The target is a penicillinase repressor from Eubacteriales, and the binder is an 87-residue minibinder.

Target sequence: MSISKIPQSELNVVKVIWKNNKPISSKEVISESQEKFGWKRTTTLTLLSKLVQKEFLSAKKIKLYTYYTALISKKTYLEFETKYFFTNIHENSLKSLITALHENNEITNEDLEELEQWIRNKEE

Starting binder: SRVMRRLRRLVRRYAGRRAFRLVNRAYRLFNRAERIAPPIFMQYLEDIIEQIVLYIESGNWEEGILESYLEEGIEEIEEVIEDAENQ

Computed backbone of the complex, before any changes:
């Protein structure tokens, strides 16, 4: 199974599904997406259809409604996105990644010191 | 719509008078929705209608549950019409 990067709008829908820890209906996804993002029902239905086509979600009919289950876990997708970003944007350069985060104040000198200590503890 | 005509035919043949009134109302509302609603809404509604058809075709259906499903279908069609009219 191959994972592809998805647009933020599709990721937002998947996050709604991950949060519920159980199969969730179209109606429930629509309601929550409208509350969180202000999306129209057509937008949410279209994104659900795309996510099923991309095999991020499975769809099952239960009684009247379609219920969705995430086929790709949050952990797995985050690992993919991290690898994708590191490989394709920072060209496998840890220095590039750390420099970018540090220069933008996303990590502190204390964070760097903790990383250094963690690395020293792994040198066995 | 083929699925809506099939549902109406099944209800006429196998169900009681109240269910037939409900499916006729659903039929009229569905036709209105078809004239104004985007295709993705119509697919959503057709999926619901298909589940009601499958319920009857299973042979393990009850009149009260069928009536409840038809009422839910009507509500969903009405919501789609409302959303389409407010676009």
């Amino acid at each position: 199974m191959s994972i592809s990067k998805i647009p933020q709008s599709e990721l937002n829908v998947v996050k709604v599904i991950w949060k519920n820890n159980k199969p969730i209906s179209s109606k429930e996804v629509i309601s929550e997406s409208q509350e969180k993002f202000g999306w129209k029902r057509t937008t949410t239905l279209t994104l659900l259809s795309k996510l099923v086509q991309k095999e991020f979600l499975s769809a099952k009919k239960i009684k009247l409604y379609t219920y969705y289950t995430a086929l790709i876990s949050k952990k797995t997708y985050l690992e993919f996105e991290t690898k994708y970003f590191f490989t394709n944007i920072h060209e496998n350069s840890l220095k590039s990644l750390i420099t970018a985060l540090h220069e933008n104040n996303e990590i502190t000198n204390e964070d760097l010191e903790e990383l250094e200590q963690w690395i020293r503890n792994k040198e066995e | 719509s083929r699925v809506m005509r099939r549902l109406r035919r099944l209800v006429r043949r196998y169900a009681g008078r109240r269910a037939f009134r409900l499916v006729n109302r659903a039929y009229r509302l569905f036709n209105r929705a078809e004239r104004i609603a985007p295709p993705i809404f119509m697919q959503y509604l057709e999926d619901i209608i298909e589940q009601i058809v499958l319920y009857i075709e299973s042979g393990n259906w009850e009149e009260g549950i069928l009536e409840s499903y038809l009422e839910e279908g009507i509500e969903e069609i009405e919501e789609v019409i409302e959303d389409a009219e407010n676009q």

The target's site combines helix residues (Ser26, Lys27, Ile30, Arg41, Thr42, Leu45, Thr46), strand residues (Lys61, Tyr65) and loop residues (Lys40, Lys63, Leu64). The binder meets it with its third and fourth helices.

All structures and binding outcomes here are computed, not measured. Each round edits the best design so far, called the parent, and edits carry forward only when the variant replaces it.

## Round 1: I48A and Y69W

Q: The binder's Ile48 rests against target Leu64 and Tyr65, and its Tyr69 against Leu64. Would a variant with I48A and Y69W outcompete the parent?

A: No, it is predicted to lose badly, with no reliable binding pose. Alanine may leave a hydrophobic gap, though this pair alone cannot show which edit is responsible.

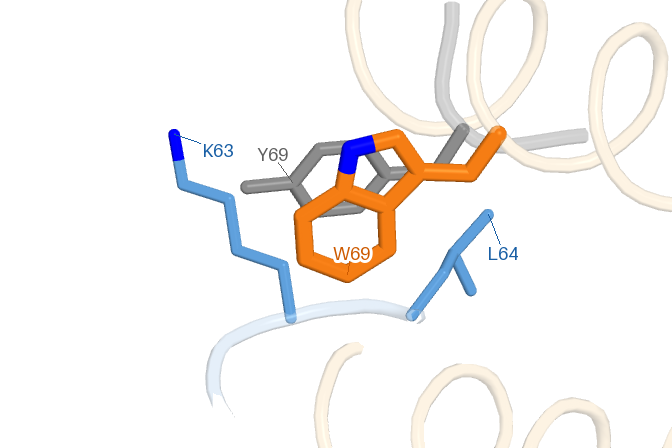
Y69W beside target Lys63 and Leu64, with the old side chain gray, the new one orange and target residues blue. Here and below, any dashes link polar atoms that lie close in one sampled model; only those that persist from model to model count as bonds in the text.

## Round 2: Y69W and Q87S

Q: Binder Tyr69 contacts target Leu64, while binder Gln87 only grazes target Lys40 and Thr42. With Y69W and Q87S, can the variant out-bind the parent?

A: Yes, it is predicted to, and it becomes the parent. Trp69 reaches target Lys63 as well as Leu64, Ser87 grazes Lys40, and binder Gln51 gains a hydrogen bond to the Lys63 backbone. Neither edit can claim the gain alone, but tryptophan's acceptance here points to I48A as the trouble in round 1.

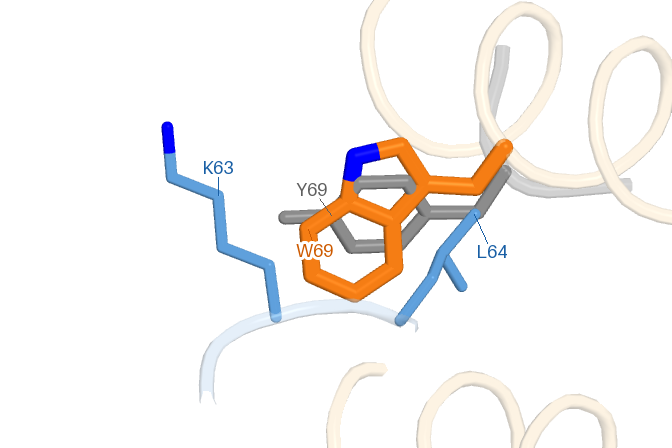
Y69W with target Lys63 and Leu64.

## Round 3: Y44D and E72K

Q: Binder Tyr44 lies against target Leu45. Binder Glu72 touches target Leu64 and hydrogen-bonds to Tyr65. What do Y44D and E72K do to affinity?

A: They sharply lower predicted affinity, leaving no dependable pose. Either could hurt: aspartate puts a charge beside a leucine, and lysine brings positive charge to an already positive site.

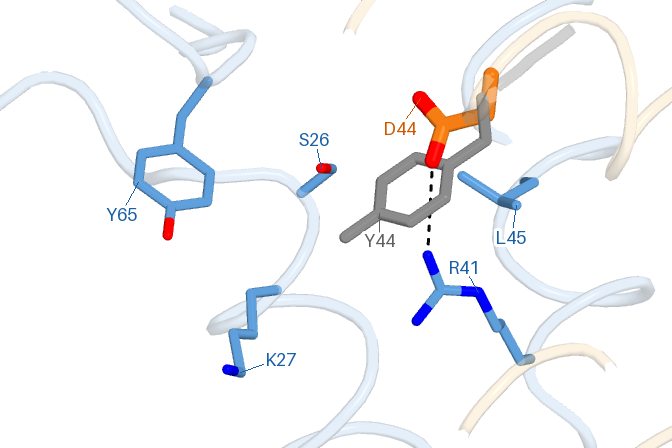
Y44D with target Ser26, Lys27, Arg41, Leu45 and Tyr65.

## Round 4: Y44M and E76N

Q: Binder Tyr44 contacts target Leu45, while binder Glu76 forms a salt bridge with target Lys27 and both touches and hydrogen-bonds to Tyr65. Are Y44M and E76N favourable or unfavourable?

A: Strongly unfavourable in the prediction, which finds no convincing complex. Methionine stays hydrophobic but gives up the ring, and asparagine cannot form a salt bridge. Either loss might matter.

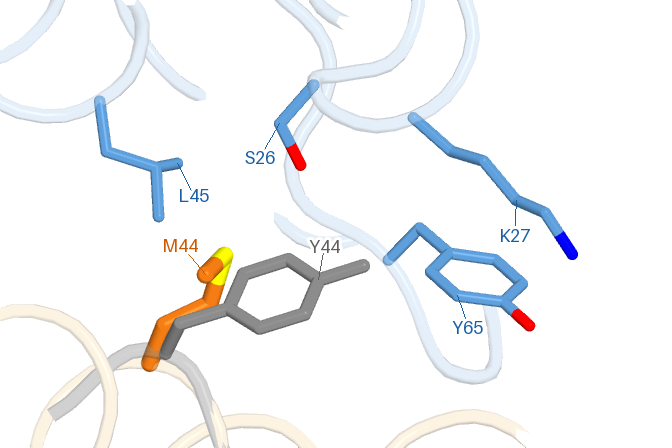
Y44M laid onto the parent's pose, with target Ser26, Lys27, Leu45 and Tyr65.

## Round 5: F41E and Q51E

Q: Binder Phe41 sits against target Arg41, Thr42 and Leu45. Binder Gln51 touches target Lys61, Lys63 and Leu64, hydrogen-bonding to the Lys63 backbone. Do F41E and Q51E weaken binding?

A: No, predicted binding looks unaffected, and the parent stays. Glu41 leaves target Leu45 but gains a salt bridge with Arg41 and hydrogen bonds to Thr42. Glu51 keeps its neighbours without the backbone bond, and binder Tyr44 now touches target Arg41. Gains and losses may cancel.

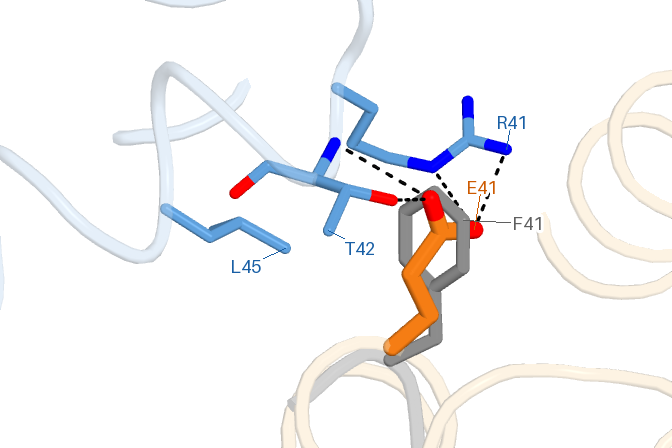
F41E with target Arg41, Thr42 and Leu45.

## Round 6: W69R

Q: Binder Trp69 leans on target Lys63 and Leu64. Is the W69R variant a poorer binder than the parent?

A: Yes, it is predicted to be far poorer, with no trustworthy pose. Arginine probably covers the leucine less well than an aromatic ring does, and its charge may repel the lysine.

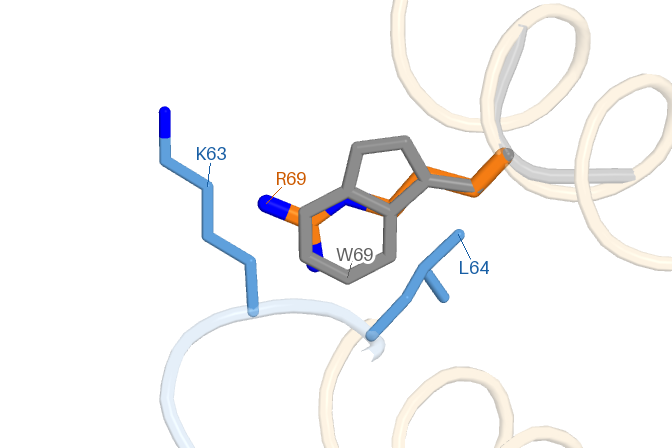
W69R laid onto the parent's pose, with target Lys63 and Leu64.

## Round 7: P38E

Q: Pro38, in a binder loop, just brushes target Thr42. Would the P38E variant outcompete the parent?

A: Probably not; the prediction has them evenly matched, so the parent stays. Glu38 also just brushes Thr42, suggesting that an acid this peripheral has little to offer.

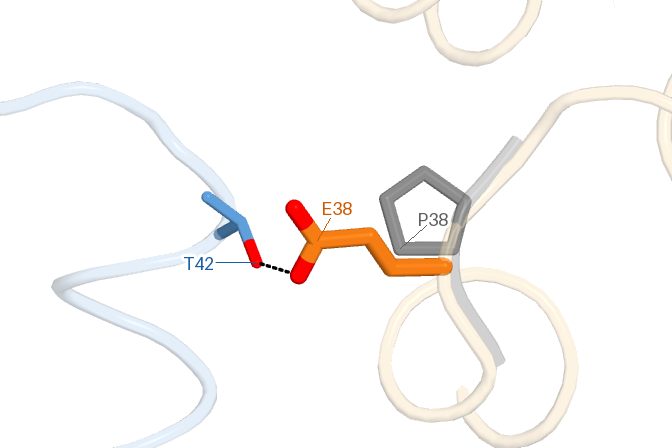
P38E with target Thr42.

## Round 8: F41H and D83E

Q: Binder Phe41 contacts target Arg41, Thr42 and Leu45, and binder Asp83 forms a salt bridge with that arginine. With F41H and D83E, can the variant out-bind the parent?

A: Yes, according to the prediction, and both edits carry forward. His41 keeps the ring's contacts and adds a hydrogen bond to target Arg41. Glu83 gives up the salt bridge but lies along target Lys40 and Arg41, hydrogen-bonding to the backbone of Arg41 and Thr42 and to the Thr42 side chain.

Elsewhere, binder Glu72 gains a salt bridge with target Lys27, and binder Ser87 a hydrogen bond to target Lys40. This richer polar network may explain the pair's gain.

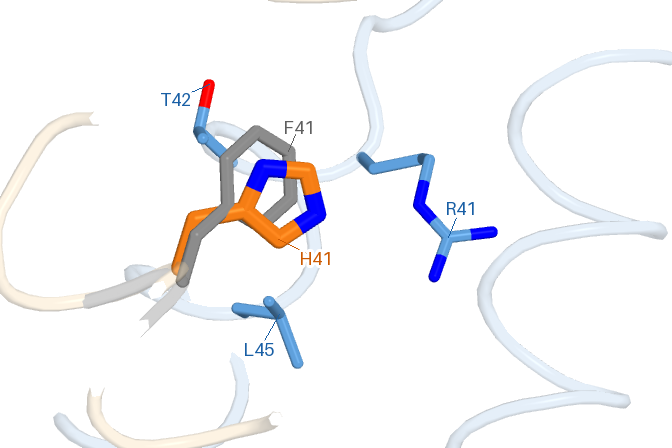
F41H with target Arg41, Thr42 and Leu45.

## Round 9: E76R

Q: Binder Glu76 forms salt bridges with target Lys27 and Arg41, and hydrogen-bonds to Tyr65 while resting against it. What does E76R do to affinity?

A: Predicted affinity falls steeply, and no reliable pose remains. Reversing a charge between two positive side chains likely turns attraction into repulsion.

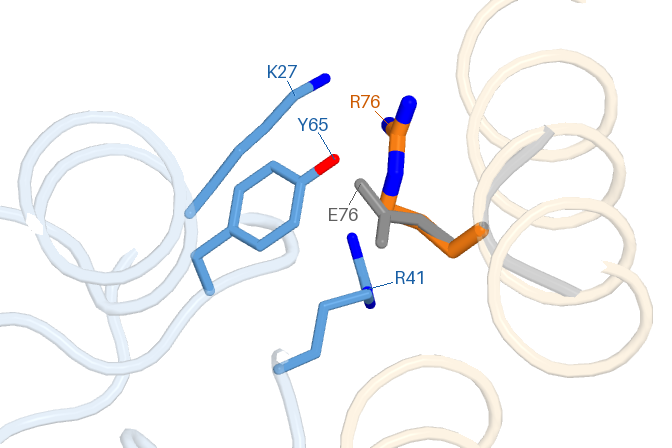
E76R laid onto the parent's pose, with target Lys27, Arg41 and Tyr65.

## Round 10: D47M

Q: Binder Asp47 sits against target Lys61 in a salt bridge. Is D47M favourable or unfavourable?

A: It is computed to be very unfavourable, with no convincing placement on the target. Methionine cannot pair with the lysine's charge, so that bridge looks important.

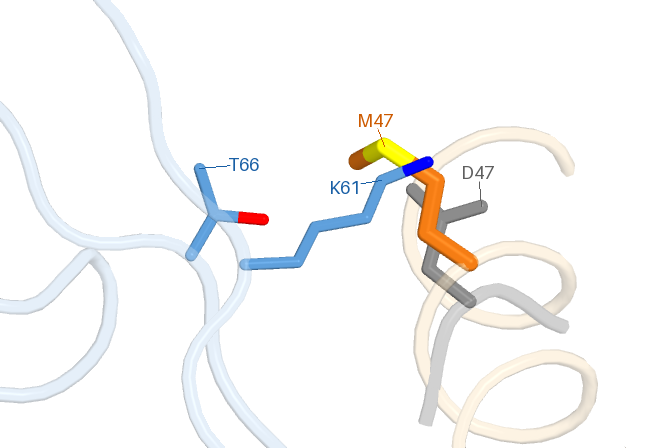
D47M with target Lys61 and Thr66.

## Round 11: W69Y

Q: Binder Trp69 touches target Lys63 and Leu64. Does W69Y, restoring the starting residue, weaken binding?

A: No, modelled binding holds steady, and the parent keeps its tryptophan. Tyr69 touches only Leu64, so an aromatic ring on that leucine seems to be enough. This also cautions against crediting round 2 to tryptophan alone.

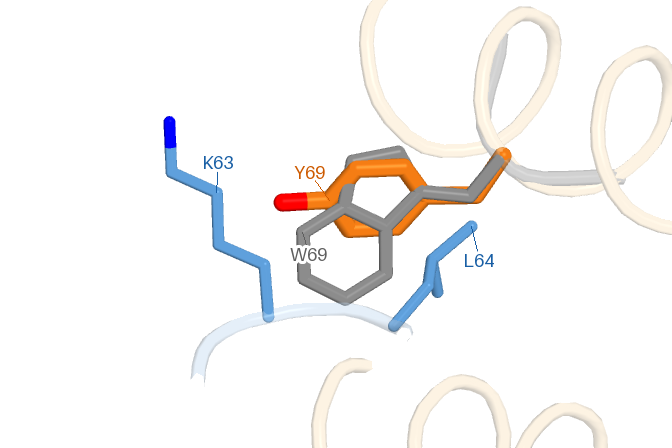
W69Y with target Lys63 and Leu64.

## Round 12: E72V

Q: Binder Glu72 forms a salt bridge with target Lys27, contacts Leu64 and Tyr65, and hydrogen-bonds to the tyrosine. Is the E72V variant a poorer binder than the parent?

A: Yes, a much poorer one is expected, and its pose is uncertain. Valine is short and offers neither polar interaction, which probably outweighs any hydrophobic contact it could make.

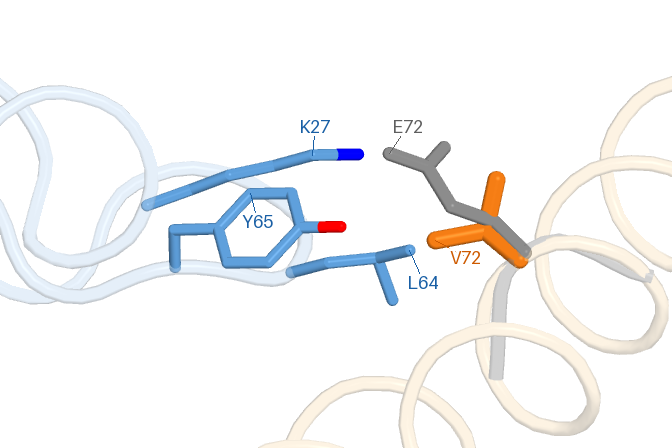
E72V laid onto the parent's pose, with target Lys27, Leu64 and Tyr65.

## Round 13: I48L and I52F

Q: Binder Ile48 and Ile52 both press on target Leu64, and Ile48 also meets Tyr65. Would a variant with I48L and I52F outcompete the parent?

A: No, it is predicted to lose by a wide margin and lacks a dependable pose. Both replacements are hydrophobic, so shape is the likely problem, whether leucine's different branching or phenylalanine's bulk.

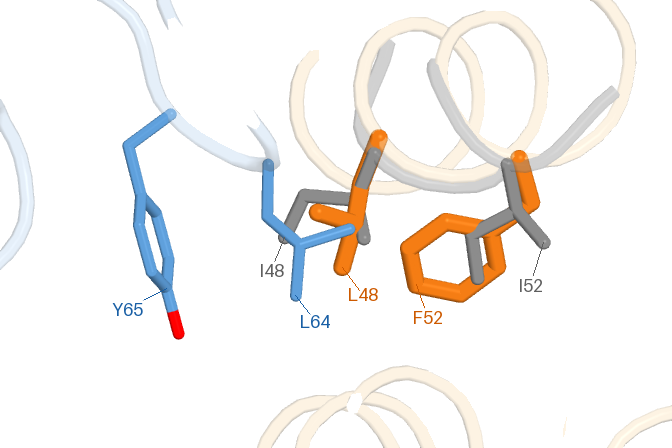
I48L and I52F laid onto the parent's pose, with target Leu64 and Tyr65.

## Round 14: I40W and W69R

Q: Binder Ile40 rests on target Thr42 and Leu45, and binder Trp69 on target Lys63 and Leu64. With I40W and W69R, can the variant out-bind the parent?

A: No, it falls far short in the prediction, with no credible complex. W69R did as much by itself in round 6, so this says little about tryptophan at binder position 40.

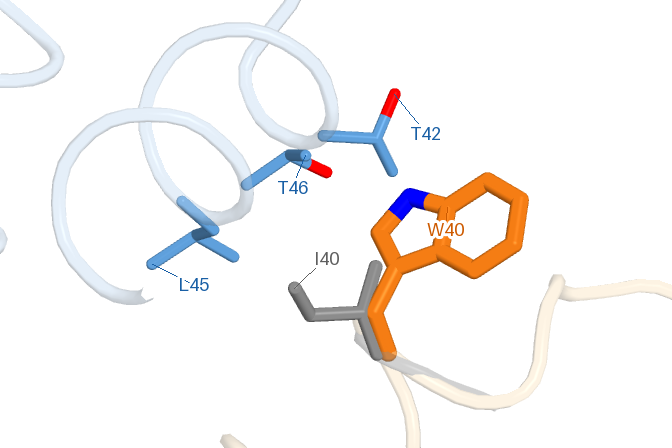
I40W laid onto the parent's pose, with target Thr42, Leu45 and Thr46.

## Round 15: E72Y and E83Q

Q: Binder Glu72 engages target Lys27, Leu64 and Tyr65. Binder Glu83 lies along target Lys40 and hydrogen-bonds to Arg41 and Thr42. What do E72Y and E83Q do to affinity?

A: They greatly reduce computed affinity, and no pose can be trusted. Both remove a negative charge. Round 12 makes the loss of Glu72 a plausible cause, leaving glutamine's share unknown.

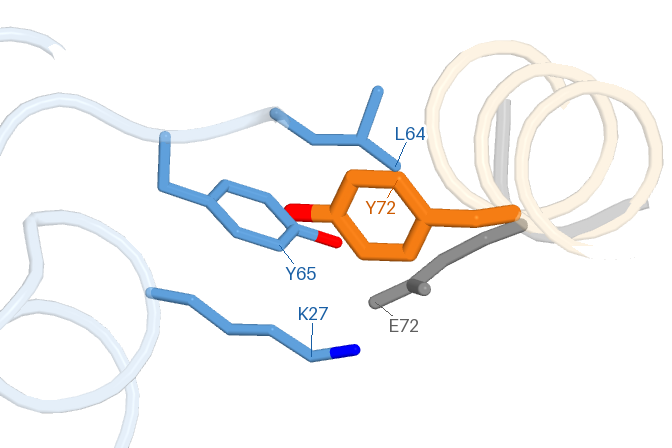
E72Y laid onto the parent's pose, with target Lys27, Leu64 and Tyr65.

## Round 16: Q51L and E76Y

Q: Binder Gln51 touches target Lys61, Lys63 and Leu64, with a hydrogen bond to the Lys63 backbone. Binder Glu76 bonds to target Lys27, Arg41 and Tyr65. Are Q51L and E76Y favourable or unfavourable?

A: The pair is predicted to be highly unfavourable, without a reliable pose. Tyrosine cannot replace the glutamate's salt bridges, a likely cost, though leucine's inability to hydrogen-bond may contribute.

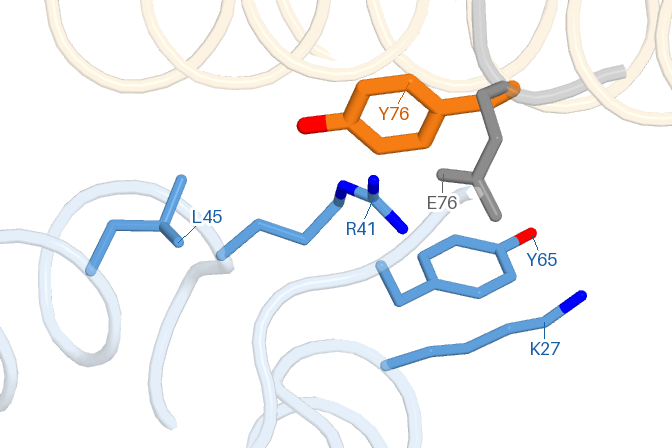
E76Y laid onto the parent's pose, with target Lys27, Arg41, Leu45 and Tyr65.

## Round 17: G73L

Q: Gly73, in the binder's fourth helix, makes no lasting contact with the target. Does G73L weaken binding?

A: No, it strengthens predicted binding, and the variant becomes the parent. Leu73 makes no lasting contact either, so contacts do not explain the gain. Leucine favours helices more than glycine does and may steady the stretch carrying binder Glu72 and Glu76.

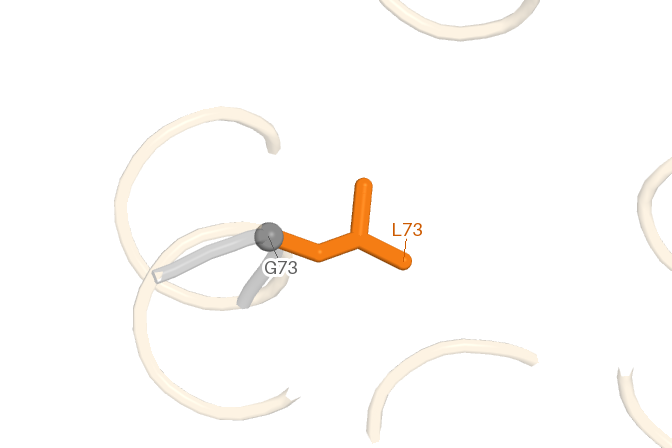
G73L, with no target residue close enough to be drawn.

## Round 18: E72D and E83D

Q: Binder Glu72 bonds to target Lys27 and Tyr65 and touches Leu64, while binder Glu83 hydrogen-bonds to target Arg41 and Thr42. Is a variant with E72D and E83D a poorer binder than the parent?

A: Yes, it is modelled as far poorer. Asp72 keeps only the Leu64 contact, and Asp83 merely skims target Lys40, Arg41 and Thr42. Other contacts shift too: binder Ile40 loses target Thr46 and binder Tyr44 loses target Ile30, while binder Glu79 gains a salt bridge with target Arg41.

The charges are unchanged, so the shorter side chains probably lack reach. Earlier parents managed with Asp83, which makes position 72 the stronger suspect.

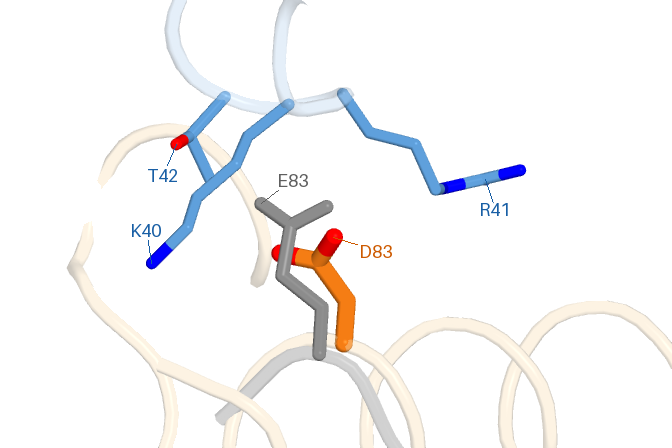
E83D with target Lys40, Arg41 and Thr42.

## Round 19: Y44F and E83A

Q: Binder Tyr44 rests against target Ile30 and Leu45, and binder Glu83 hydrogen-bonds to target Arg41 and Thr42. Would a variant with Y44F and E83A outcompete the parent?

A: No, the prediction puts it far behind, with no convincing pose. Phenylalanine drops only a hydroxyl, whereas alanine removes all the glutamate's side-chain bonding. The latter seems the likelier cause, but the two are not separated.

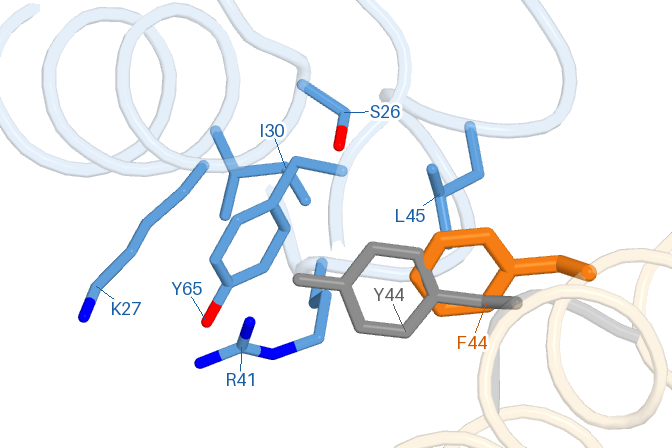
Y44F with target Ser26, Lys27, Ile30, Arg41, Leu45 and Tyr65.

## What this target wants

The best design is the one from round 17, carrying F41H, Y69W, G73L, D83E and Q87S. It is predicted to bind far better than the start, with a confidently modelled interface.

Final binder: SRVMRRLRRLVRRYAGRRAFRLVNRAYRLFNRAERIAPPIHMQYLEDIIEQIVLYIESGNWEEGILESWLEELIEEIEEVIEEAENS

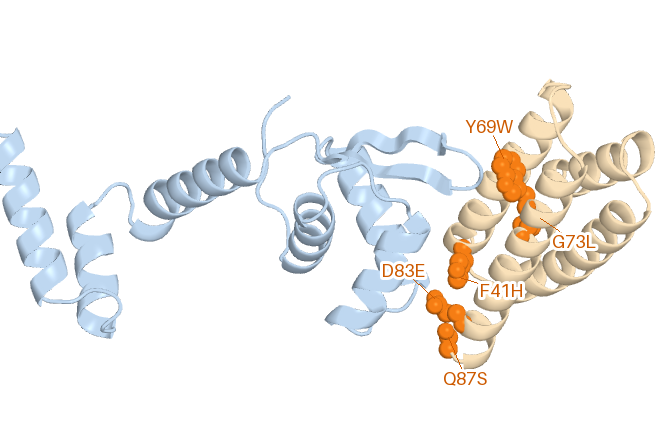
The final complex, with the target pale blue, the binder pale orange and side chains that differ from the start as orange spheres.

The predictions favour well-placed acids against this positively charged site: binder Asp47 for target Lys61, and binder Glu72 and Glu76 for target Lys27 and Tyr65, with Glu76 also reaching Arg41. Length appears to matter along with charge.

Around target Leu64, they favour an aromatic residue at binder position 69, either tryptophan or tyrosine, alongside Ile48, Ile52 and Gln51. Binder Ile40 and Tyr44 cover target Leu45, though neither was edited alone.

At target Lys40, Arg41 and Thr42, the preferred design offers hydrogen bonds from binder His41, Glu83 and Ser87. Away from direct contact, leucine is favoured over glycine at binder position 73.

The predictions argue against arginine at binder positions 69 and 76, against giving up the acids at 47, 72 and 76, and against changing the isoleucines beside target Leu64, although that last warning rests on paired edits.